# Shaping a minibinder against a bacterial methyltransferase

The starting design is a 63-residue minibinder that lays its third strand along a strand of its target, a bacterial protein-L-isoaspartate O-methyltransferase. All structures and binding effects here are computed, not measured.

Target sequence: MKRLEALFAILFLAVTPLSPTKAPAAGEPEQERRFAAERARLVDSISNYGRPIGESANPAVLAAMRAVPRHLFVPPDRRAEAYRNYPLPIGEGQTISQPSLIALMTHLLRPKKGEVVLEVGTGSGYQAAILSRLVGRVYSIEIVEPLARQAAATLTRLGYANVAVRHGDGYAGWPGHAPFDGIIVTAGAPHIPKPLVDQLKPGGRMVIPVGPSHSTQRLMLITKDARGKVVERFIIAVRFVPLTRKIRG

Starting design: MDEFREYEIRGFDAPVFIYSLDPDDEDAPKAMTIFVKNNGSSDEELEAAVEKFIEEVKEELAQ

Computed backbone of the complex, before any changes:
């Protein structure tokens, strides 16, 4: 039967390096230096991400974004575009979000060391990796199973040990690890899910874009005070607009 | 290098902030992100104003 030979193939894979798909060894340190320089330039270029809301950038958010290698969270054929300030396709009809929007949403979450955060919409795992550097523990839920598996593998391979990824419906939250200090929702929602609000600790915050994904969305900040009172604030409307060369004719 | 450009939407009293790049640049993003401050408008008023603004921008870029 071919299954015993598949076990031998697994053993053969165990003999090879776990990361054998690296580009040719020549220029690897220089290539990583170029990516690091591109990443630093991107982060500098978006350091004014708080201007639309009248706030100064959070240095910890910028530092986390300088440290997380965004180019390893996109398909290999997209790496040249990884440090442009726009979303990129990652498969399954999904995208890795625009860096400046990621920065703004992470900033609004007010992450602190030692906190436990839920992310709804893992996608590539990039946002989870950024949160991993800013808080104590990240739980991340992805409804698209192939993306959940791929993100989990990427996060493990790159050493983000304080992130747990689950395939599932994120609107119900993750009761087994609730309550959370923070919740960030990266997929659009038609309304603020009551189960997610219920899973916030006193003093907790949730950042969520409300509205259809191809419309103008309201970026909402939900806070729960020490007595459990919930306040919902409309921070700013956001609209993403594709542009092409054909727009100029 | 990222540039916010501040615009006014005609008939809509709220500043608009755009990450805008030159669409003729081969390396430029193929998109823009529009931020609109809360001015108390309804969802319908906001969407209509943003759609009208996008059409005006697209018309200008097509010339």
């Amino acid at each position: 039967m071919k299954r015993l030979e598949a076990l031998f193939a697994i053993l053969f894979l165990a003999v090879t390096p776990l990361s054998p798909t690296k580009a040719p060894a020549a220029g690897e340190p220089e290539q990583e230096r170029r990516f690091a320089a591109e990443r630093a330039r991107l982060v500098d270029s978006i350091s004014n991400y708080g201007r639309p809301i009248g706030e100064s950038a959070n240095p910890a958010v910028l530092a986390a974004m300088r440290a997380v290698p965004r180019h390893l969270f996109v398909p290999p054929d997209r790496r040249a575009e990884a440090y442009r300030n726009y979303p990129l396709p990652i498969g399954e009809g999904q995208t890795i979000s625009q860096p400046s929007l990621i920065a703004l949403m992470t900033h609004l979450l007010r992450p602190k060391k030692g906190e436990v955060v839920l992310e709804v919409g893992t996608g590539s795992g990039y946002q989870a990796a950024i949160l991993s550097r800013l808080v104590g523990r990240v739980y991340s839920i992805e409804i698209v199973e192939p993306l959940a598996r791929q993100a989990a593998a990427t996060l493990t391979r790159l050493g983000y040990a304080n992130v747990a990824v689950r395939h599932g419906d994120g609107y119900a939250g993750w009761p087994g690890h609730a309550p959370f200090d923070g919740i960030i929702v990266t997929a659009g929602a038609p309304h603020i899910p009551k189960p997610l609000v219920d899973q916030l600790k006193p003093g907790g915050r949730m950042v969520i874009p409300v509205g259809p994904s191809h419309s103008t969305q309201r970026l909402m900040l939900i806070t729960k005070d020490a007595r459990g009172k919930v306040v919902e604030r409309f921070i700013i409307a956001v609209r993403f607009v594709p542009l092409t060369r054909k727009i100029r004719g | 290098m990222d540039e916010f450009r501040e615009y006014e939407i005609r008939g809509f009293d709220a500043p608009v902030f755009i990450y805008s790049l030159d669409p003729d640049d081969e390396d430029a993003p193929k998109a823009m992100t529009i931020f609109v401050k809360n001015n108390g408008s309804s969802d319908e008023e906001l969407e209509a104003a943003v759609e009208k603004f996008i059409e005006e921008v697209k018309e200008e870029l097509a010339q």

The binder's K30, M32, I34 and V36 form backbone hydrogen bonds with the target's L243, V241, R239 and A237, respectively. Binder F35 rests against target P52, I236 and V238, while the binder's helix offers acidic side chains to target R218 and R239. This design is the first running best.

## 1. Position 32

How does M to F at binder position 32 look for binding? Unremarkable, with predicted binding about unchanged. Both residues keep the backbone bond to target V241 and lie against V241 and L243, so either hydrophobic side chain seems adequate. The mutation is not kept.

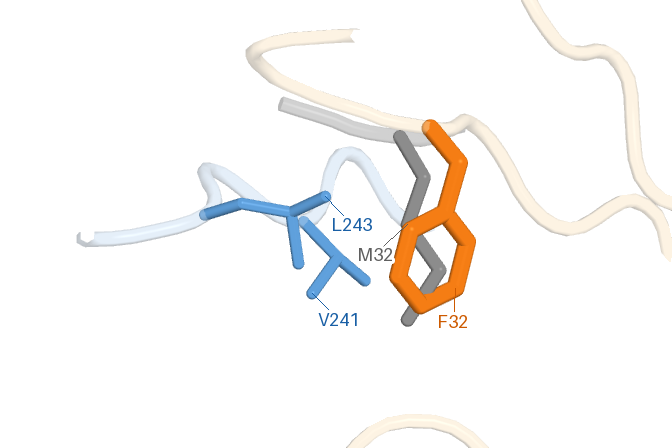
M to F at position 32 beside target V241 and L243, with the old side chain gray, the new one orange and target residues blue. Here and below, any dashes link polar atoms that lie close in one sampled model; the description keeps to bonds found in a majority of the models.

## 2. Position 35

Does F to K at binder position 35 make the binder less effective? Yes, far less in the prediction, and no reliable pose emerges. F35 sits among target P52, I236 and V238, a nonpolar patch that probably suits a ring much better than a charged chain. F35 stays.

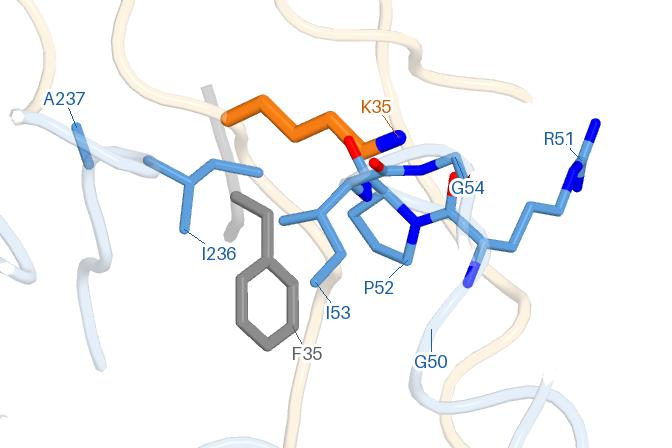
F to K at position 35, overlaid on the earlier pose, near target P52 and I236.

## 3. Position 15

With P to F at binder position 15, does predicted binding drop? No, it climbs. The proline, in the second strand, makes no consistent contact, whereas the ring lies against target R51 and P52. Binder F17 leaves P52, and binder Y19 gains target Y86 and F240. Arginine and proline both offer good surfaces for an aromatic ring, which may explain the gain. This variant becomes the running best.

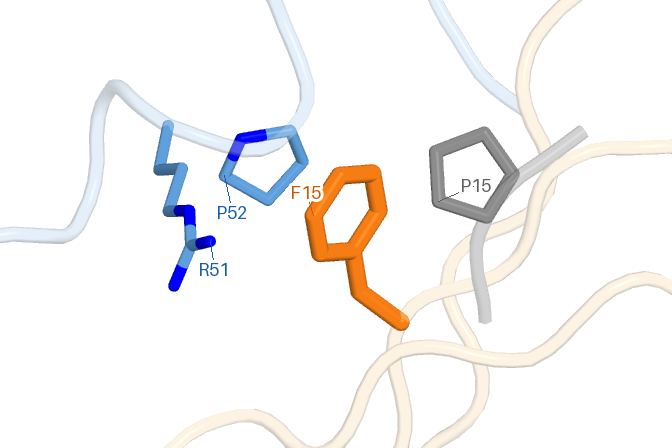
P to F at position 15 beside target R51 and P52, with the old binder overlaid on the new pose.

## 4. Position 37

Is K to P at binder position 37 beneficial, detrimental or neutral? Beneficial, as modelled. The lysine only grazes target P52 and I236, while proline settles against I236. Next door, binder N38 gains hydrogen bonds to the backbone of target F234 and I235. Proline's rigidity may shape the strand's end to extend the pairing. The mutation joins the running best.

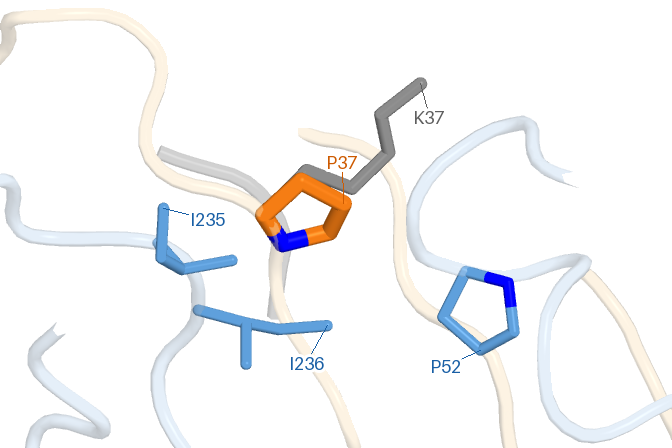
K to P at position 37 near target P52, I235 and I236.

## 5. Position 37

What does P to W at binder position 37 do for binding? Predicted binding deteriorates sharply. Tryptophan gives up target I236 to touch P52 and hydrogen-bond to its backbone. Binder F35 loses P52, binder F4 and E6 lose target R51, and binder D22 approaches the like-charged target E81. The large ring probably displaces more useful contacts than it makes. P37 stays.

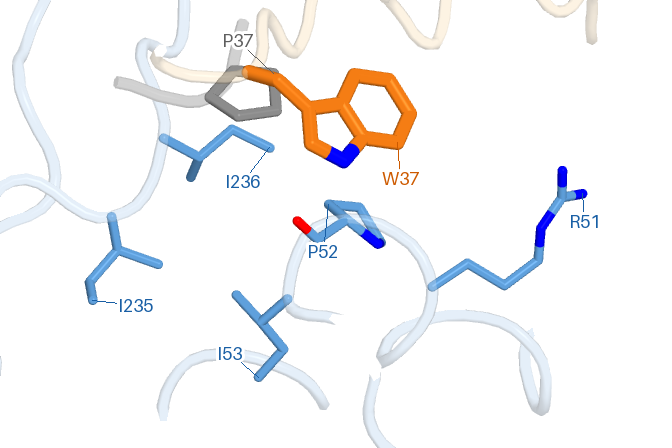
P to W at position 37 near target R51, P52 and I236.

## 6. Position 21

Does L to D at binder position 21 leave the binder less effective? No, it is predicted to be about equally effective. Either loop residue only brushes target E81 and Y86, so the added charge probably matters little. The running best is unchanged.

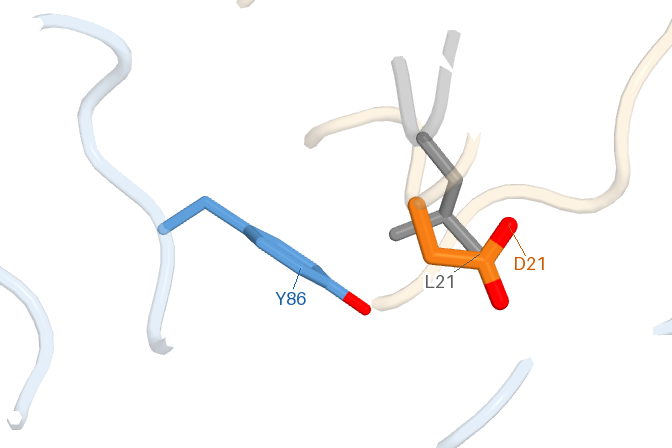
L to D at position 21 near target Y86.

## 7. Position 61

Does binding fall with L to Q at binder position 61? No, it holds steady in the model. Both side chains, near the helix's end, make only glancing contact with target L243, apparently too little for polarity to count. L61 stays.

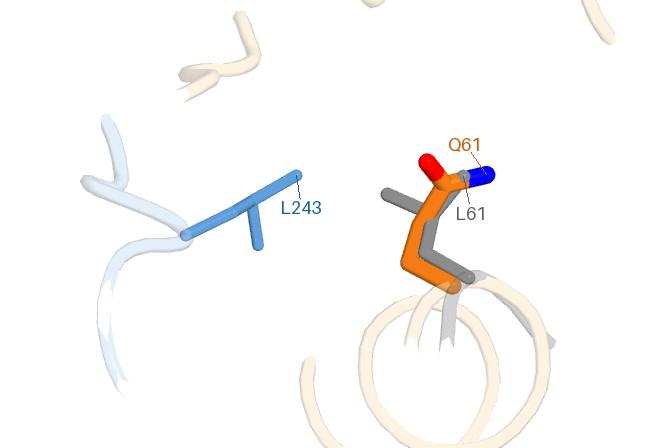
L to Q at position 61 near target L243, with the old binder overlaid on the new pose.

## 8. Positions 30 and 58

Are K to Y at binder position 30 and K to L at position 58 together helpful, harmful or neutral? Neutral for predicted binding. Both positions touch target L243 before and after, and the backbone bond from position 30 survives. The lysines' carbon chains may already supply enough nonpolar surface. Neither mutation is kept.

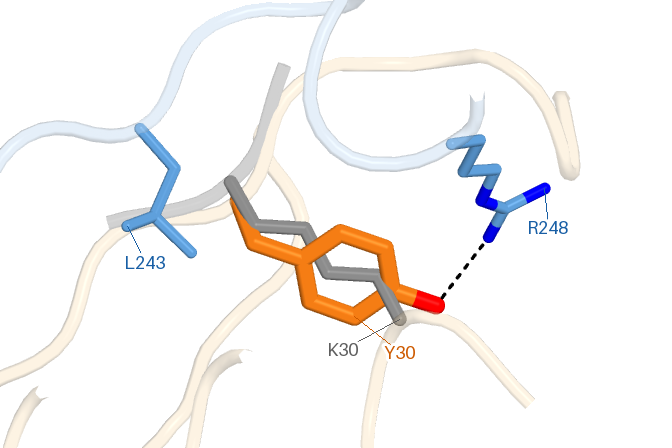
K to Y at position 30 near target L243 and R248.

## 9. Position 34

How does I to F at binder position 34 look? Very poor, with a steep fall in predicted binding. Phenylalanine keeps the backbone bond to target R239 and adds contact with V241, but the pose shifts and binder P37 loses target I236. The ring is probably too bulky for the middle of the paired strand. I34 stays.

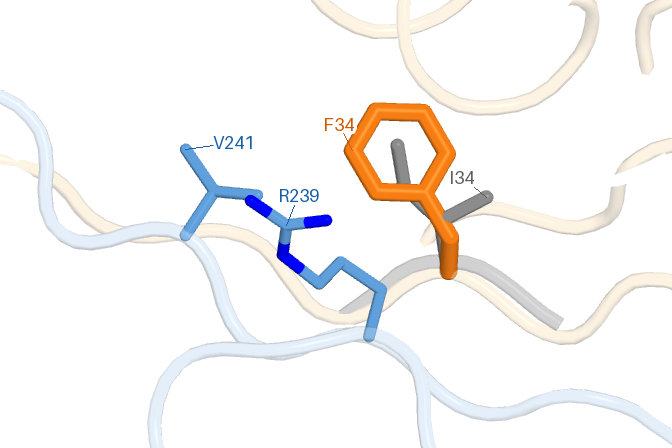
I to F at position 34 beside target R239 and V241.

## 10. Position 50

Does V to Y at binder position 50 weaken the binder? Yes, greatly, according to the prediction. Valine rests on target R239, and tyrosine reaches T216 as well. However, binder L46 loses target F234 and A237, and binder P37 loses I236, suggesting that the ring wedges this side of the binder away. The variant is dropped.

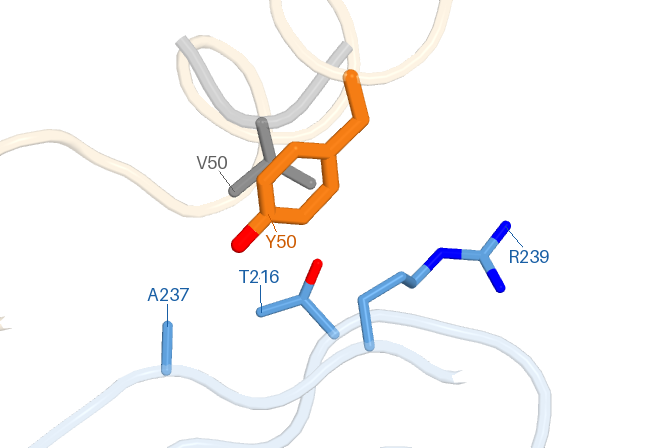
V to Y at position 50 near target T216, A237 and R239.

## 11. Positions 17 and 50

With F to L at binder position 17 and V to I at position 50, does predicted binding drop? No, it rises. F17 lies against target S100, whereas leucine only skims N85, Q98 and S100. Isoleucine keeps valine's contact with target R239. Binder F4 gains target N48 and P52, while binder E6 loses target R51 and binder F35 loses target L101. These contacts don't clearly explain the gain, and neither mutation can be credited alone. Both enter the running best.

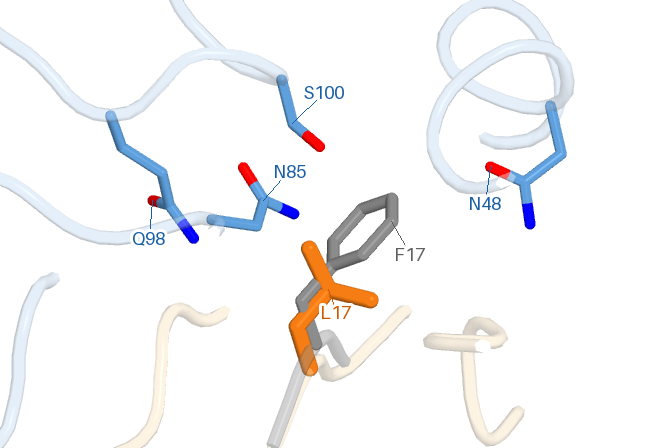
F to L at position 17 near target N48, N85, Q98 and S100.

## 12. Position 24

Is D to Y at binder position 24 a gain, a loss or neither? Neither, as computed. The aspartate has no regular target contact, and tyrosine merely grazes target R84, so this loop position seems peripheral. D24 stays.

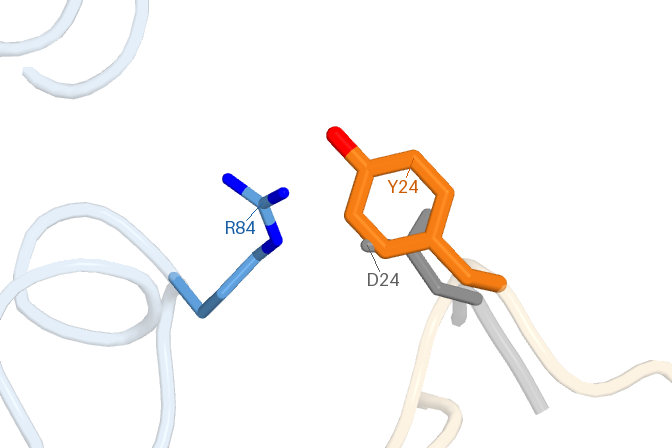
D to Y at position 24 near target R84.

## 13. Position 15

How does F to P at binder position 15 fare? Predicted binding deteriorates heavily. Proline scarcely reaches target R51 and P52, where the aromatic ring sits snugly. The pose shifts, binder Y19 loses target Y86 and F240, and binder P23 loses target R84. Together with variant 3, this suggests that F15 helps seat the neighboring parts of the binder. It is retained.

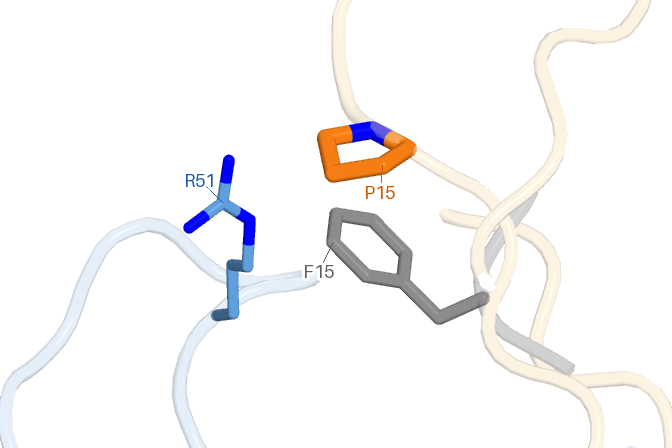
F to P at position 15 beside target R51, with the old binder overlaid on the new pose.

## 14. Position 47

Does E to D at binder position 47 make the binder less effective? No, it is about as effective in the model. Glutamate hydrogen-bonds to target T216, while the shorter aspartate forms a salt bridge with target R218 instead. One polar contact appears to replace the other. E47 stays.

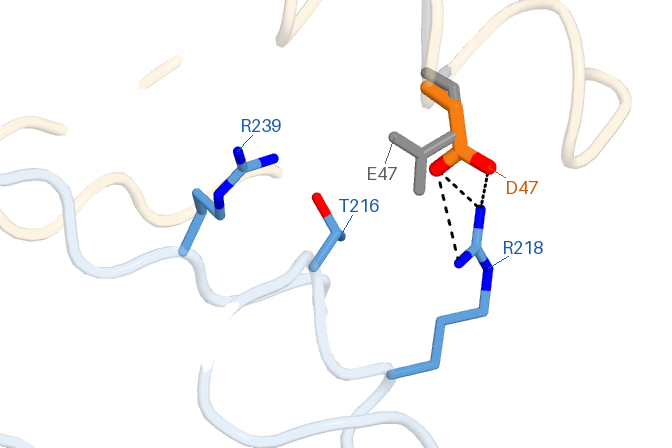
E to D at position 47 near target T216, R218 and R239.

## 15. Position 47

Does predicted binding drop with E to H at binder position 47? Yes, steeply. Histidine loses the hydrogen bond to target T216 and hardly touches it. Since both acids perform similarly, negative charge near target R218 and R239 is probably what matters. E47 is retained.

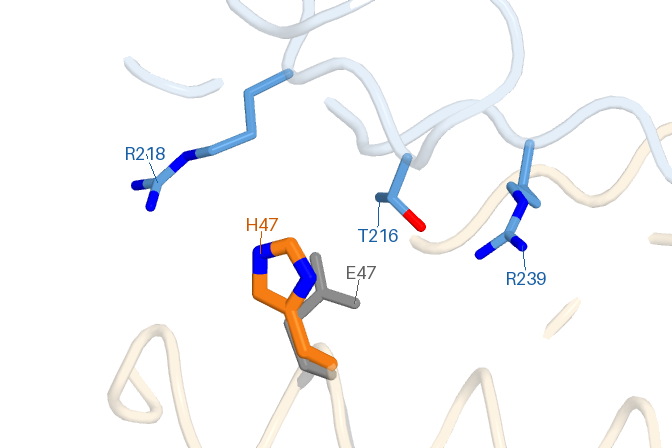
E to H at position 47 near target T216, R218 and R239.

## What this target wants

The best design overall is variant 11, carrying P to F at position 15, F to L at 17, K to P at 37 and V to I at 50. It has a confidently modelled interface and is predicted to bind far better than the start.

Final design: MDEFREYEIRGFDAFVLIYSLDPDDEDAPKAMTIFVPNNGSSDEELEAAIEKFIEEVKEELAQ

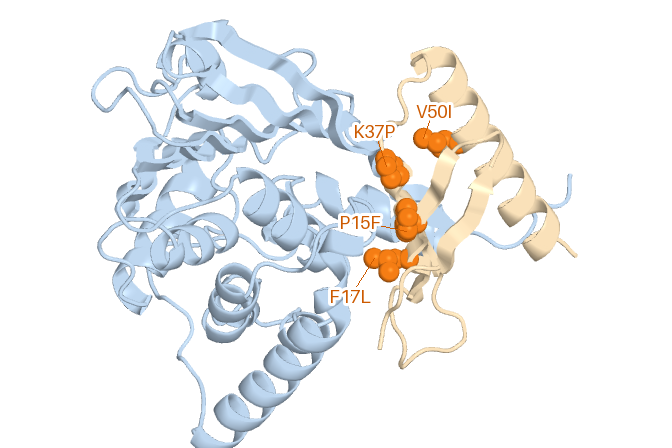
The final complex, with the target pale blue, the binder pale orange and side chains that differ from the start as orange spheres.

The predictions favor a binder strand paired with target A237 to L243, extended by binder N38 to target I235. On that strand they favor isoleucine at 34, phenylalanine at 35 against target P52, I236 and V238, and proline at 37 against I236. They also favor an aromatic ring at binder position 15 over target R51 and P52, and an acid at 47 near the target's arginines. Binder position 50 suits a compact, branched side chain against target R239, with isoleucine there favored in combination with leucine at 17.

Binder positions 21, 24, 30, 32, 58 and 61 tolerate the mutations tried without predicted gain. The predictions argue against lysine at 35, proline at 15, histidine at 47, and bulky rings at 34, 37 or 50, where new contacts come at the expense of existing ones.